Designing a minibinder against YigB: a walk through the swaps

Our target is YigB, a bacterial phosphatase of the riboflavin pathway, and our binder is a small protein built from four helices.

Target sequence: MHIYRSINTIKAITFDLDDTLYDNSDIVEKSEEEIVKYLQSYEGLQHLTVSELHLEKKAMLVSNPEIYHDVVVWRIETIKSLLNKAKIPSEKWSNIIDETLDTFNFWRHKMHVPQSTHALLTKLATKVPLAVITNGNVDVNKIGLSDYFQFSLRGGADGRSKPFPEIFNLAINKLAVPAGNILHVGDNLLTDVNGAINNGLLACWINIFNQDIFHLSDARCLPHIEISQLSELENLL
Starting binder sequence: GRRRRRRRRLQRRQRRFRRRFREYLREKGLSVADLSDEELQILLIFFQLIFIFDDDDDDSEDNREFLKNFNLDAVLAAARRS

In silico complex, binder last:
Amino acid sequence: MHIYRSINTIKAITFDLDDTLYDNSDIVEKSEEEIVKYLQSYEGLQHLTVSELHLEKKAMLVSNPEIYHDVVVWRIETIKSLLNKAKIPSEKWSNIIDETLDTFNFWRHKMHVPQSTHALLTKLATKVPLAVITNGNVDVNKIGLSDYFQFSLRGGADGRSKPFPEIFNLAINKLAVPAGNILHVGDNLLTDVNGAINNGLLACWINIFNQDIFHLSDARCLPHIEISQLSELENLL
Amino acid sequence: GRRRRRRRRLQRRQRRFRRRFREYLREKGLSVADLSDEELQILLIFFQLIFIFDDDDDDSEDNREFLKNFNLDAVLAAARRS
């Protein structure tokens, strides 16, 4: 554990999900492979590739930069664009989109949450309220984590994604404690660490790959705490 | 071991990311010093989003074409809305 800044009393903890509470390696990629496989069942899409799906997602950013705040809307608009290019009749789109999203979400939630994560969350939940702030679309109910958390907030549905203030301010209001007494734990130096600090929270960077912070970011914003594994949080409370 | 190999792979990807970002700014006639902290943060977020799709190839023609057409001013204007 590295402490870079003074730490106020911690009265609540907010967590990122992906690559913080569980390993997200390859889960999104597998989910995208499966929706491409499903979409290939339609005339005009038989030769669709994951690379073409990615190209279309990037094109959505060019035409509508704000779309990244809601990854669900971003996926829907990407699917609509593919259906349009394949000349699939618009009366079929609603069903195809629903089936594609169901396929994506099935694979998106096929993950292993380590027992060490459950052990930590069990211990922390007895001491302070816990909550989730995510830019992704994982449902904590579907991965067995909902009982630990007072609430879960998602970019798009609950305001602009991290690092923007809306989602942090909503969490602060729901937790009903001063921002300077909330520790936000995440793996991303921009969206989690810089986002938390800019909104008055304490920031904990989880560095599971033992990277050197002084070589990773031009942001110049140090977290309050750097940990290499979640179990180190037990020592703060 | 396995953790050390994953760490080295991640470090190589981070170095490629930083190199590509500086090249992009140079092609736009900018450097990191020309950007406010907010502008830099937003551009890095968008650049990370682009690179999430480029797992195996630094010089993919699709990514270069996307970056040429990326509207920097529109992204920065959206970011300043608060």

Everything here, structures and outcomes alike, comes from computation: none of these binders has been made or tested, and all binding effects are predictions.

Let's look at the site. The target offers a greasy patch around Leu61, Pro65, Tyr68, Pro163, Phe164 and Leu190, an exposed Phe209 on a loop, and acidic residues such as Asp23, Asp26 and Asp218. In the starting model, the binder's helix 1 is crowded with arginines: Arg6 forms a salt bridge with the target's Asp23, while Arg7 and Leu10 lie against Phe209. Helix 2 supplies most of the greasy contact, through Ile42, Leu44, Ile45, Phe46, Leu49 and Phe53. Helices 3 and 4 add a rim, with Asn63 hydrogen-bonded to the target's Lys58 and Arg81 paired with Glu66.

Each trial modifies the best design so far, which I'll call the parent. Try guessing each result before I give it.

Trial 1. The swap is methionine in place of Leu44, on helix 2, where the leucine rests against the target's Leu190. Predicted binding is unchanged, so the parent stays. Met44 now leans on the target's Asp218 instead, and Ala78 loses its contact with Glu66. Methionine is also greasy and similar in size, which may be why so little happens.

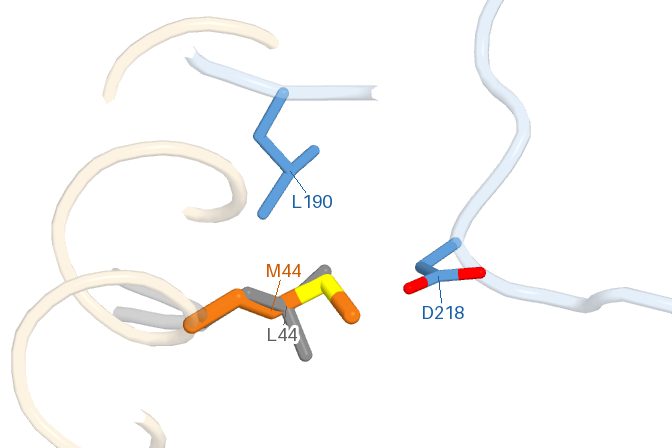
Close-up of methionine in place of Leu44, with the old side chain gray, the new one orange and the target's Leu190 and Asp218 blue. These views use one predicted model apiece and draw its polar contacts as dashes; the discussion ignores those that don't recur across predictions.

Trial 2. Two swaps go in together: phenylalanine in place of Arg7 on helix 1, and proline in place of Val32 in the loop after it. Arg7 lies on the target's Phe209; Val32 has no steady contact. The pair is expected to bind about as well as the parent, which we keep. Phe7 still covers Phe209, and Pro32 touches nothing steadily. Nearby, Arg2 gains a salt bridge with Asp23, Arg6 a hydrogen bond to Ser25, and Gln14 one to Gln211. The contacts don't explain why these gains bring no benefit.

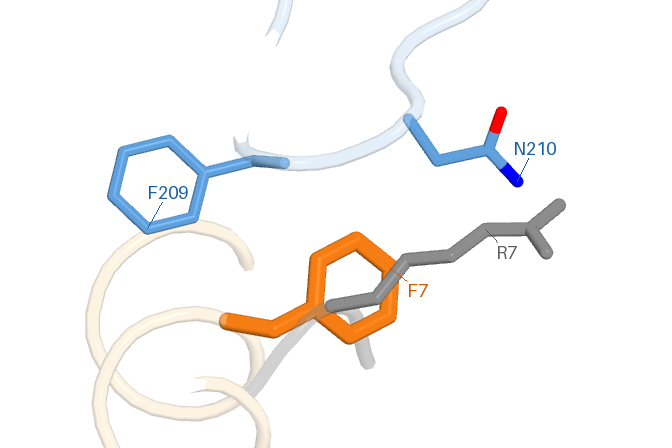
Close-up of phenylalanine in place of Arg7, near the target's Phe209 and Asn210.

Trial 3. Here we place tyrosine in place of Phe46 and leucine in place of Gln48, both on helix 2. Phe46 sits against the target's Leu61, Pro65 and Tyr68, while Gln48 only grazes Asn188 and Leu190. The double swap is a far poorer predicted binder, and the parent stands. The model no longer settles on a trustworthy placement, so there are no new contacts to read. Tyrosine's added hydroxyl may sit badly in a greasy spot, but we can't separate it from the leucine.

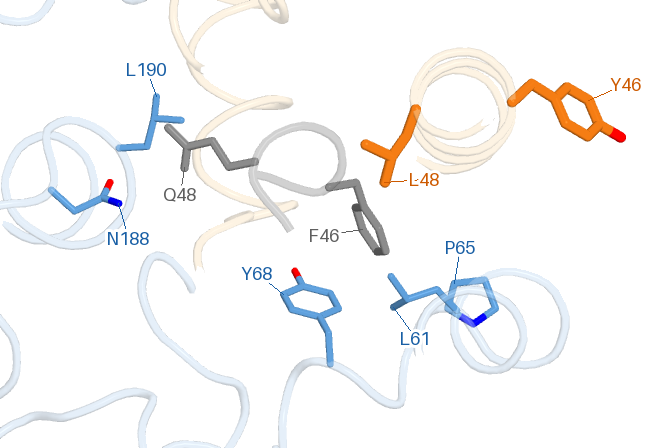
Close-up of tyrosine in place of Phe46 and leucine in place of Gln48, laid onto the earlier design's pose, with the target's Leu61, Pro65, Tyr68, Asn188 and Leu190.

Trial 4. Still on helix 2, we try leucine in place of Ile50 and tyrosine in place of Phe53. Ile50 has only slight contact with the target's Lys58; Phe53 covers His54, Lys57, Lys58 and Trp74. Predicted affinity is neither higher nor lower, and the parent remains. Leu50 now reaches Leu61, while Tyr53 keeps only His54. Perhaps the new greasy contact offsets the lost ones.

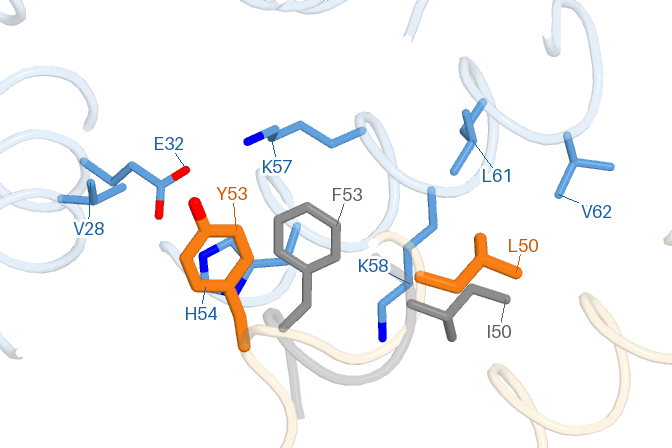
Close-up of tyrosine in place of Phe53 and leucine in place of Ile50, with the target's Val28, Glu32, His54, Lys57, Lys58, Leu61 and Val62.

Trial 5. Isoleucine in place of Arg6 on helix 1 is paired with methionine in place of Asn69 on helix 3. Arg6 holds the salt bridge with the target's Asp23; Asn69 makes only light contact with Val62. The model sees no real difference in binding, so the parent is kept. Ile6 gives up the salt bridge but settles on Phe209, and Met69 touches Val62 as lightly as before. Phe53 also loses Trp74. A greasy contact may be standing in for a charged one.

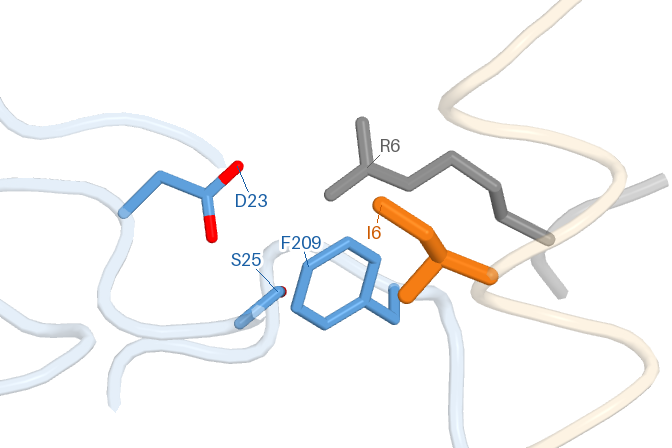
Close-up of isoleucine in place of Arg6, with the target's Asp23, Ser25 and Phe209.

Trial 6. A single swap: lysine in place of Arg18, a helix 1 residue lying against the target's Leu216. This too is expected to be neither a stronger nor a weaker binder, and the parent holds its place. Lys18 hydrogen-bonds to the backbone of His215 and rests on Ser217. Arg6 and Gln14 gain hydrogen bonds to Ser25 and Gln211, while Ile45 loses Tyr68. Since lysine keeps the positive charge, a small effect is unsurprising.

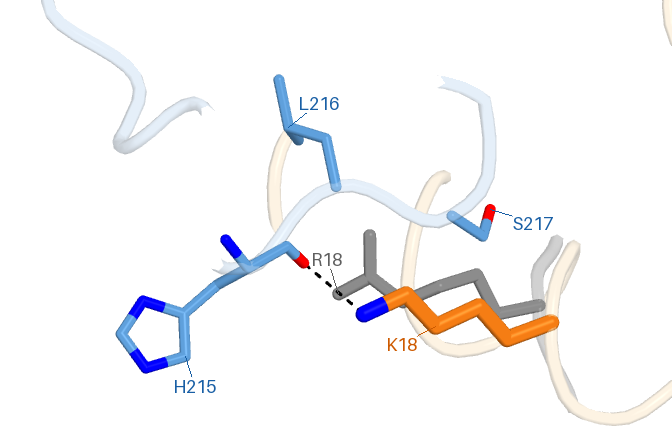
Close-up of lysine in place of Arg18, with the target's His215, Leu216 and Ser217.

Trial 7. Back to the loop, with threonine in place of Val32, which has no steady contact with the target. Predicted binding holds level, and we continue from the same parent. Thr32 makes no steady contact either, though Val75 on helix 4 loses its touch on Pro65. A residue that barely meets the target probably has little to say about binding it.

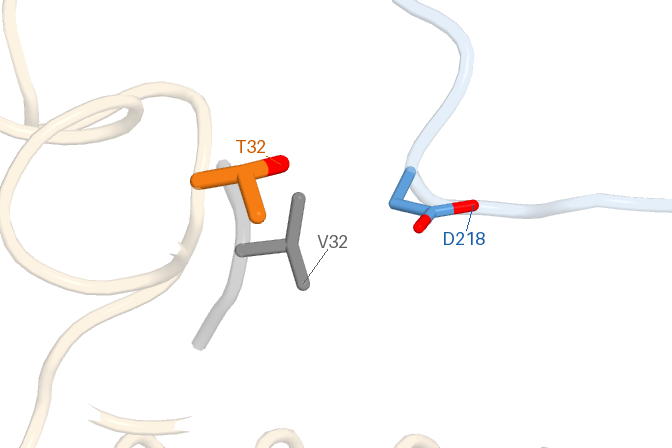
Close-up of threonine in place of Val32, with the target's Asp218.

Trial 8. Arginine in place of Gln14, on helix 1, where the glutamine just brushes the target's Gln211. The result is a predicted tie, and the parent doesn't change. The binder does move, however. Arg14 lands on Phe209, joined there by Gln11; Val32 meets Ser217, and the backbone of Leu35 hydrogen-bonds to Arg220. In exchange, Gln41 loses Pro163, Ile42 loses Phe164 and Leu44 loses Leu190. These gains and losses may roughly cancel.

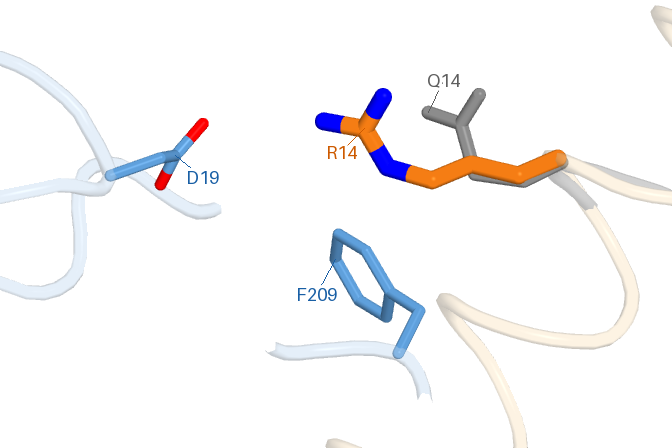
Close-up of arginine in place of Gln14, the old binder laid onto the new pose, with the target's Asp19 and Phe209.

Trial 9. We combine threonine in place of Arg7 with histidine in place of Gln41. Arg7 lies on the target's Phe209, and Gln41, on helix 2, touches Pro163 and Leu190. Once more, predicted affinity stays where it was, as does the parent. Thr7 loses Phe209, while His41 touches Tyr68, Pro163, Leu190 and Thr191 and hydrogen-bonds to the backbone of Lys162. The pose shifts again: Asp37 gains Leu190 and Asn198, the Leu35 backbone gains Arg220, and Ile42, Leu44 and Ile45 each lose a contact. His41 may be making up for the smaller threonine.

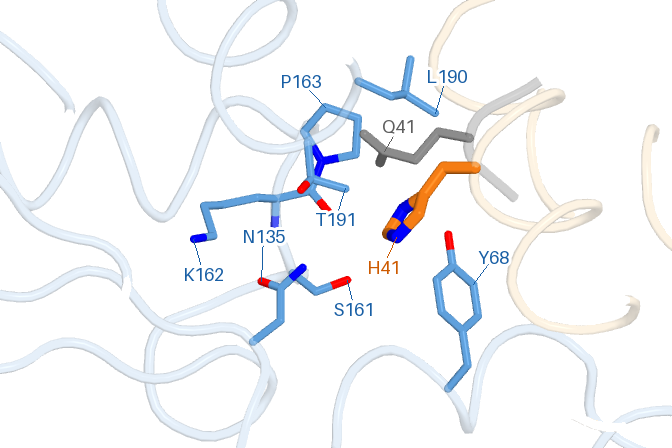
Close-up of histidine in place of Gln41, the old binder laid onto the new pose, with the target's Tyr68, Asn135, Ser161, Lys162, Pro163, Leu190 and Thr191.

Trial 10. Two helix 1 swaps: phenylalanine in place of Arg3, which has no steady contact, and leucine in place of Arg7, which lies on the target's Phe209. This is a better predicted binder, and it becomes the new parent. Phe3 now covers Ile208 and Phe209, and Leu7 stays on Phe209. Arg2, Arg6 and Gln14 make the same gains as in trial 2, where binding didn't move, so Phe3's greasy contact is the likelier source of the benefit. No trial tests it alone.

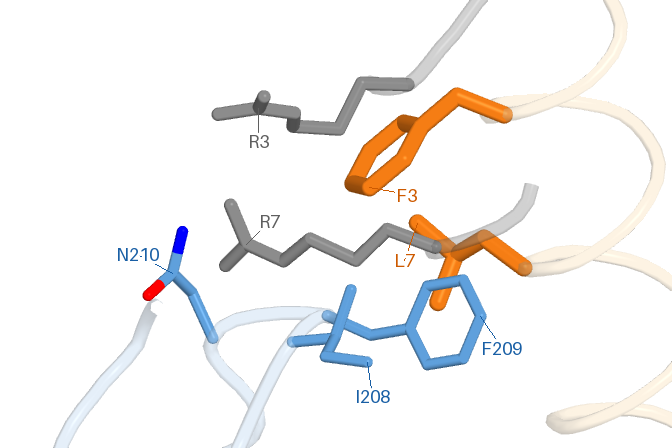
Close-up of leucine in place of Arg7 and phenylalanine in place of Arg3, with the target's Ile208, Phe209 and Asn210.

Trial 11. Now arginine in place of Leu7 and arginine in place of Gln14. In this parent, Leu7 rests on the target's Phe209 and Gln14 hydrogen-bonds to Gln211. Predicted binding is reduced, and the parent stays. Arg7 still touches Phe209 and Arg14 still bonds to Gln211, but Arg81 loses Glu66. Trading a greasy side chain for a charged one beside Phe209 may be part of the cost, though the two swaps aren't separated.

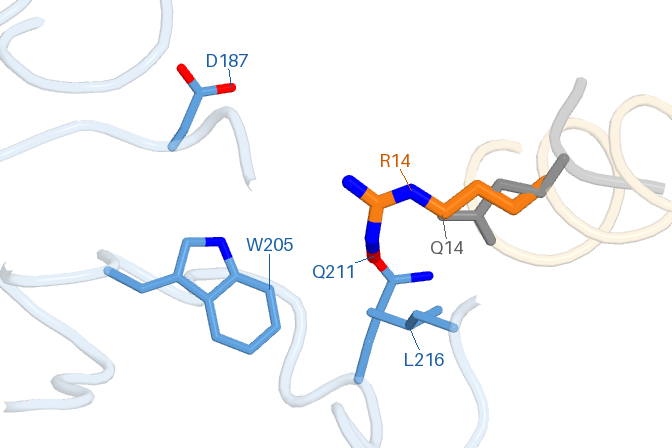
Close-up of arginine in place of Gln14, with the target's Asp187, Trp205, Gln211 and Leu216.

Trial 12. Asparagine in place of Gln41, whose side chain now hydrogen-bonds to the target's Asn194. The model rates this swap level with the parent, which we retain. Asn41 hydrogen-bonds to Arg220 instead. One polar side chain replaces another, and one hydrogen bond replaces another, which fits an even result.

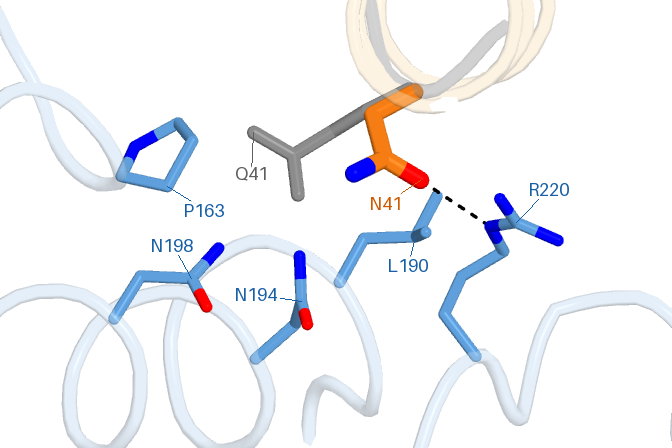
Close-up of asparagine in place of Gln41, with the target's Pro163, Leu190, Asn194, Asn198 and Arg220.

Trial 13. On helix 4, valine in place of Ala79. The alanine's backbone hydrogen-bonds to the target's Arg160, but its small side chain adds little. The valine version is expected to be a stronger binder, and it takes over as parent. Val79 covers Pro65 and Phe164, and its backbone bonds to both His69 and Arg160. Leu49 gains Leu61, though Gln41, Phe66 and Arg81 each lose a contact. The larger greasy side chain probably helps by filling space against greasy neighbors.

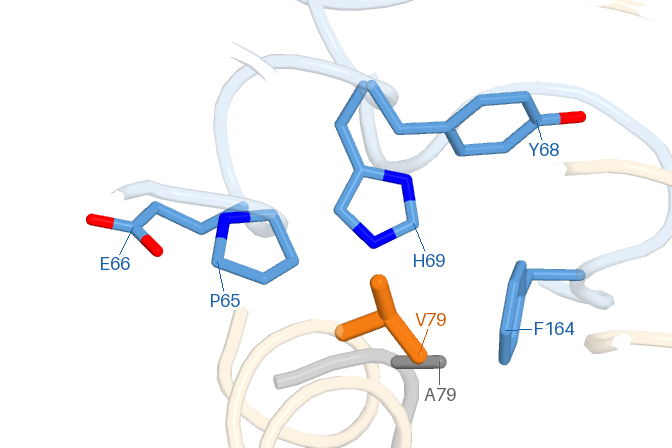
Close-up of valine in place of Ala79, with the target's Pro65, Glu66, Tyr68, His69 and Phe164.

Trial 14. Tryptophan in place of Arg5 on helix 1 joins asparagine in place of Arg80 on helix 4. Arg5 barely meets the target's Asp26; Arg80 hydrogen-bonds to Arg160 through its backbone. Predicted affinity is much lower, and the parent is kept. Trp5 finds no steady contact, Asn80 still bonds to Arg160, and Leu49 loses Leu61. These changes look too small to account for such a drop, and we can't tell which swap is responsible.

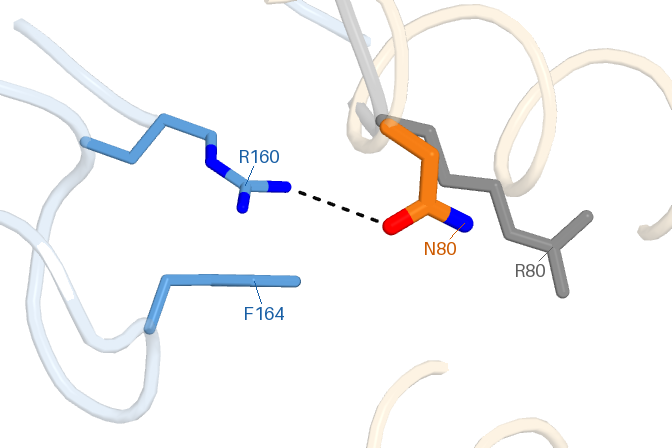
Close-up of asparagine in place of Arg80, with the target's Arg160 and Phe164.

Trial 15. Arginine in place of Phe17 on helix 1, with isoleucine in place of Leu40 on helix 2. Phe17 scarcely touches the target's Ser217, and Leu40 lies against Arg220. Predicted binding is improved, so this pair becomes the parent. Arg17 forms a salt bridge with Asp218, while Ile40 keeps Arg220. Gln41 regains Asn194, Phe66 gains Leu55 and Lys58, and Arg6 loses its packing against Asp23. The new pairing of opposite charges is a plausible cause, but the swaps weren't tried apart.

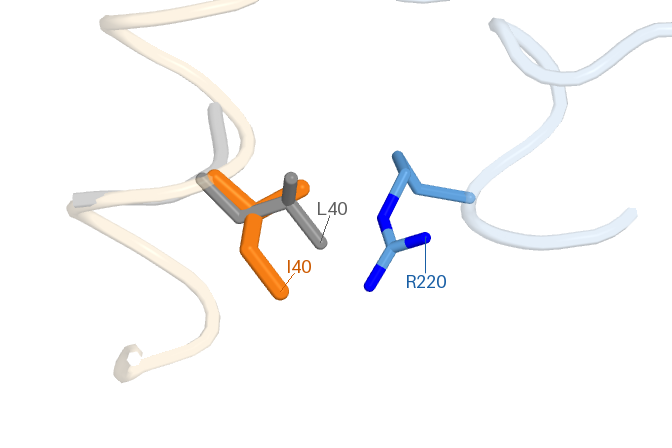
Close-up of isoleucine in place of Leu40, with the target's Arg220.

Trial 16. Both swaps are on helix 2: glutamate in place of Ile40, which lies against the target's Arg220, and phenylalanine in place of Leu44, which rests on Leu190. This is a poorer predicted binder than the parent, which stays. Glu40 does form a salt bridge with Arg220, Phe44 keeps Leu190, and Arg18 picks up Ser217 and Asp218. But Arg2 loses its salt bridges with Asp23 and Asp26, and Arg6 loses Asp23. Those lost charge pairs may outweigh the new ones.

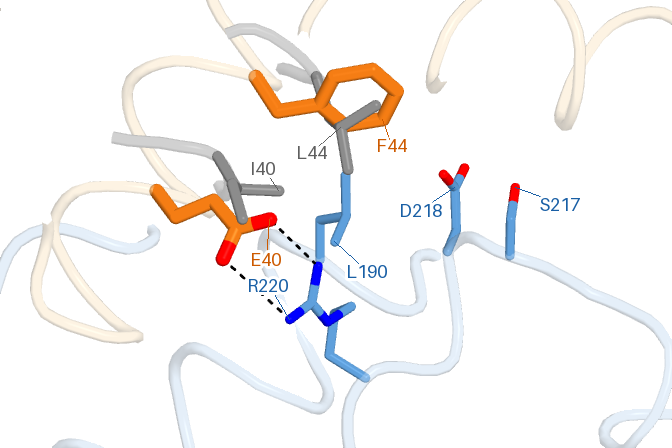
Close-up of phenylalanine in place of Leu44 and glutamate in place of Ile40, with the target's Leu190, Ser217, Asp218 and Arg220.

Trial 17. Tyrosine in place of Leu7, which lies on the target's Phe209, together with leucine in place of Gln48, which now hydrogen-bonds to Asn188 and Asp218. The pair is expected to be a far weaker binder, and the parent survives. The modeled placement is again unreliable, so no new contacts can be read. Leucine's side chain can't form the hydrogen bonds Gln48 made, which may contribute, but tyrosine's share is unknown.

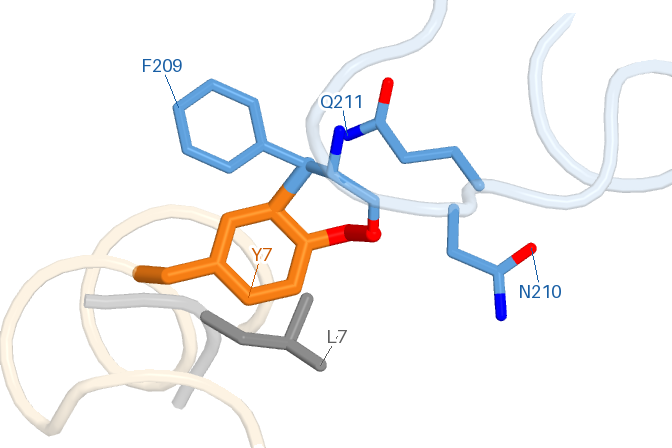
Close-up of tyrosine in place of Leu7, with the target's Phe209, Asn210 and Gln211.

That closes the series. The best design is the parent from trial 15, carrying Phe3, Leu7, Arg17, Ile40 and Val79, and it is predicted to bind far better than the starting design.

Final binder sequence: GRFRRRLRRLQRRQRRRRRRFREYLREKGLSVADLSDEEIQILLIFFQLIFIFDDDDDDSEDNREFLKNFNLDAVLAAVRRS

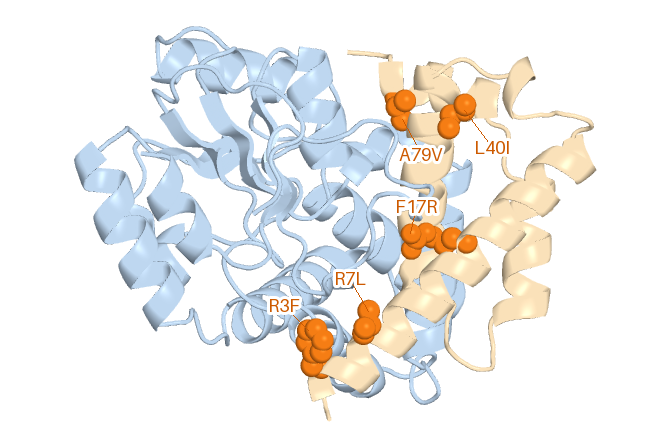
The whole final complex, with the target pale blue, the binder pale orange and the side chains that differ from the start shown as orange spheres.

So what does this target want from a binder? On helix 1, the predictions favor greasy side chains over Phe209, supplied by Phe3, Leu7 and Leu10. At position 7, leucine is the best supported choice, but every swap there came with a partner, so hold that loosely. Around them, arginines suit the acidic residues: Arg2 and Arg6 pair with Asp23, and Arg17 with Asp218. Arg6 isn't strictly required, since isoleucine there, alongside Met69, cost nothing in the prediction.

On helix 2, Ile45, Phe46 and Leu49 form the greasy center, against Leu61, Pro65, Tyr68 and Leu190. Position 44 accepts methionine; phenylalanine was tried only beside Glu40, in a weaker pair. Ile40 lies along Arg220, which also pairs with Asp37, and adding a glutamate at 40 brought no predicted benefit. On helix 4, valine at 79 has the clearest support, because it improved the prediction on its own: a medium-sized greasy side chain suits Pro65 and Phe164.

Some positions look forgiving. Position 41 takes glutamine, asparagine or, beside Thr7, histidine; position 18 takes arginine or lysine; and the loop at 32 seems indifferent.

As for what to avoid, be wary of leucine at 48: both pairs containing it fell sharply, although their partners, Tyr46 and Tyr7, may share the blame. Treat Trp5 with Asn80 as a combination to avoid, cause unknown. In short, the predictions favor greasy side chains on greasy surface, arginines facing the acids, and a polar residue at 48.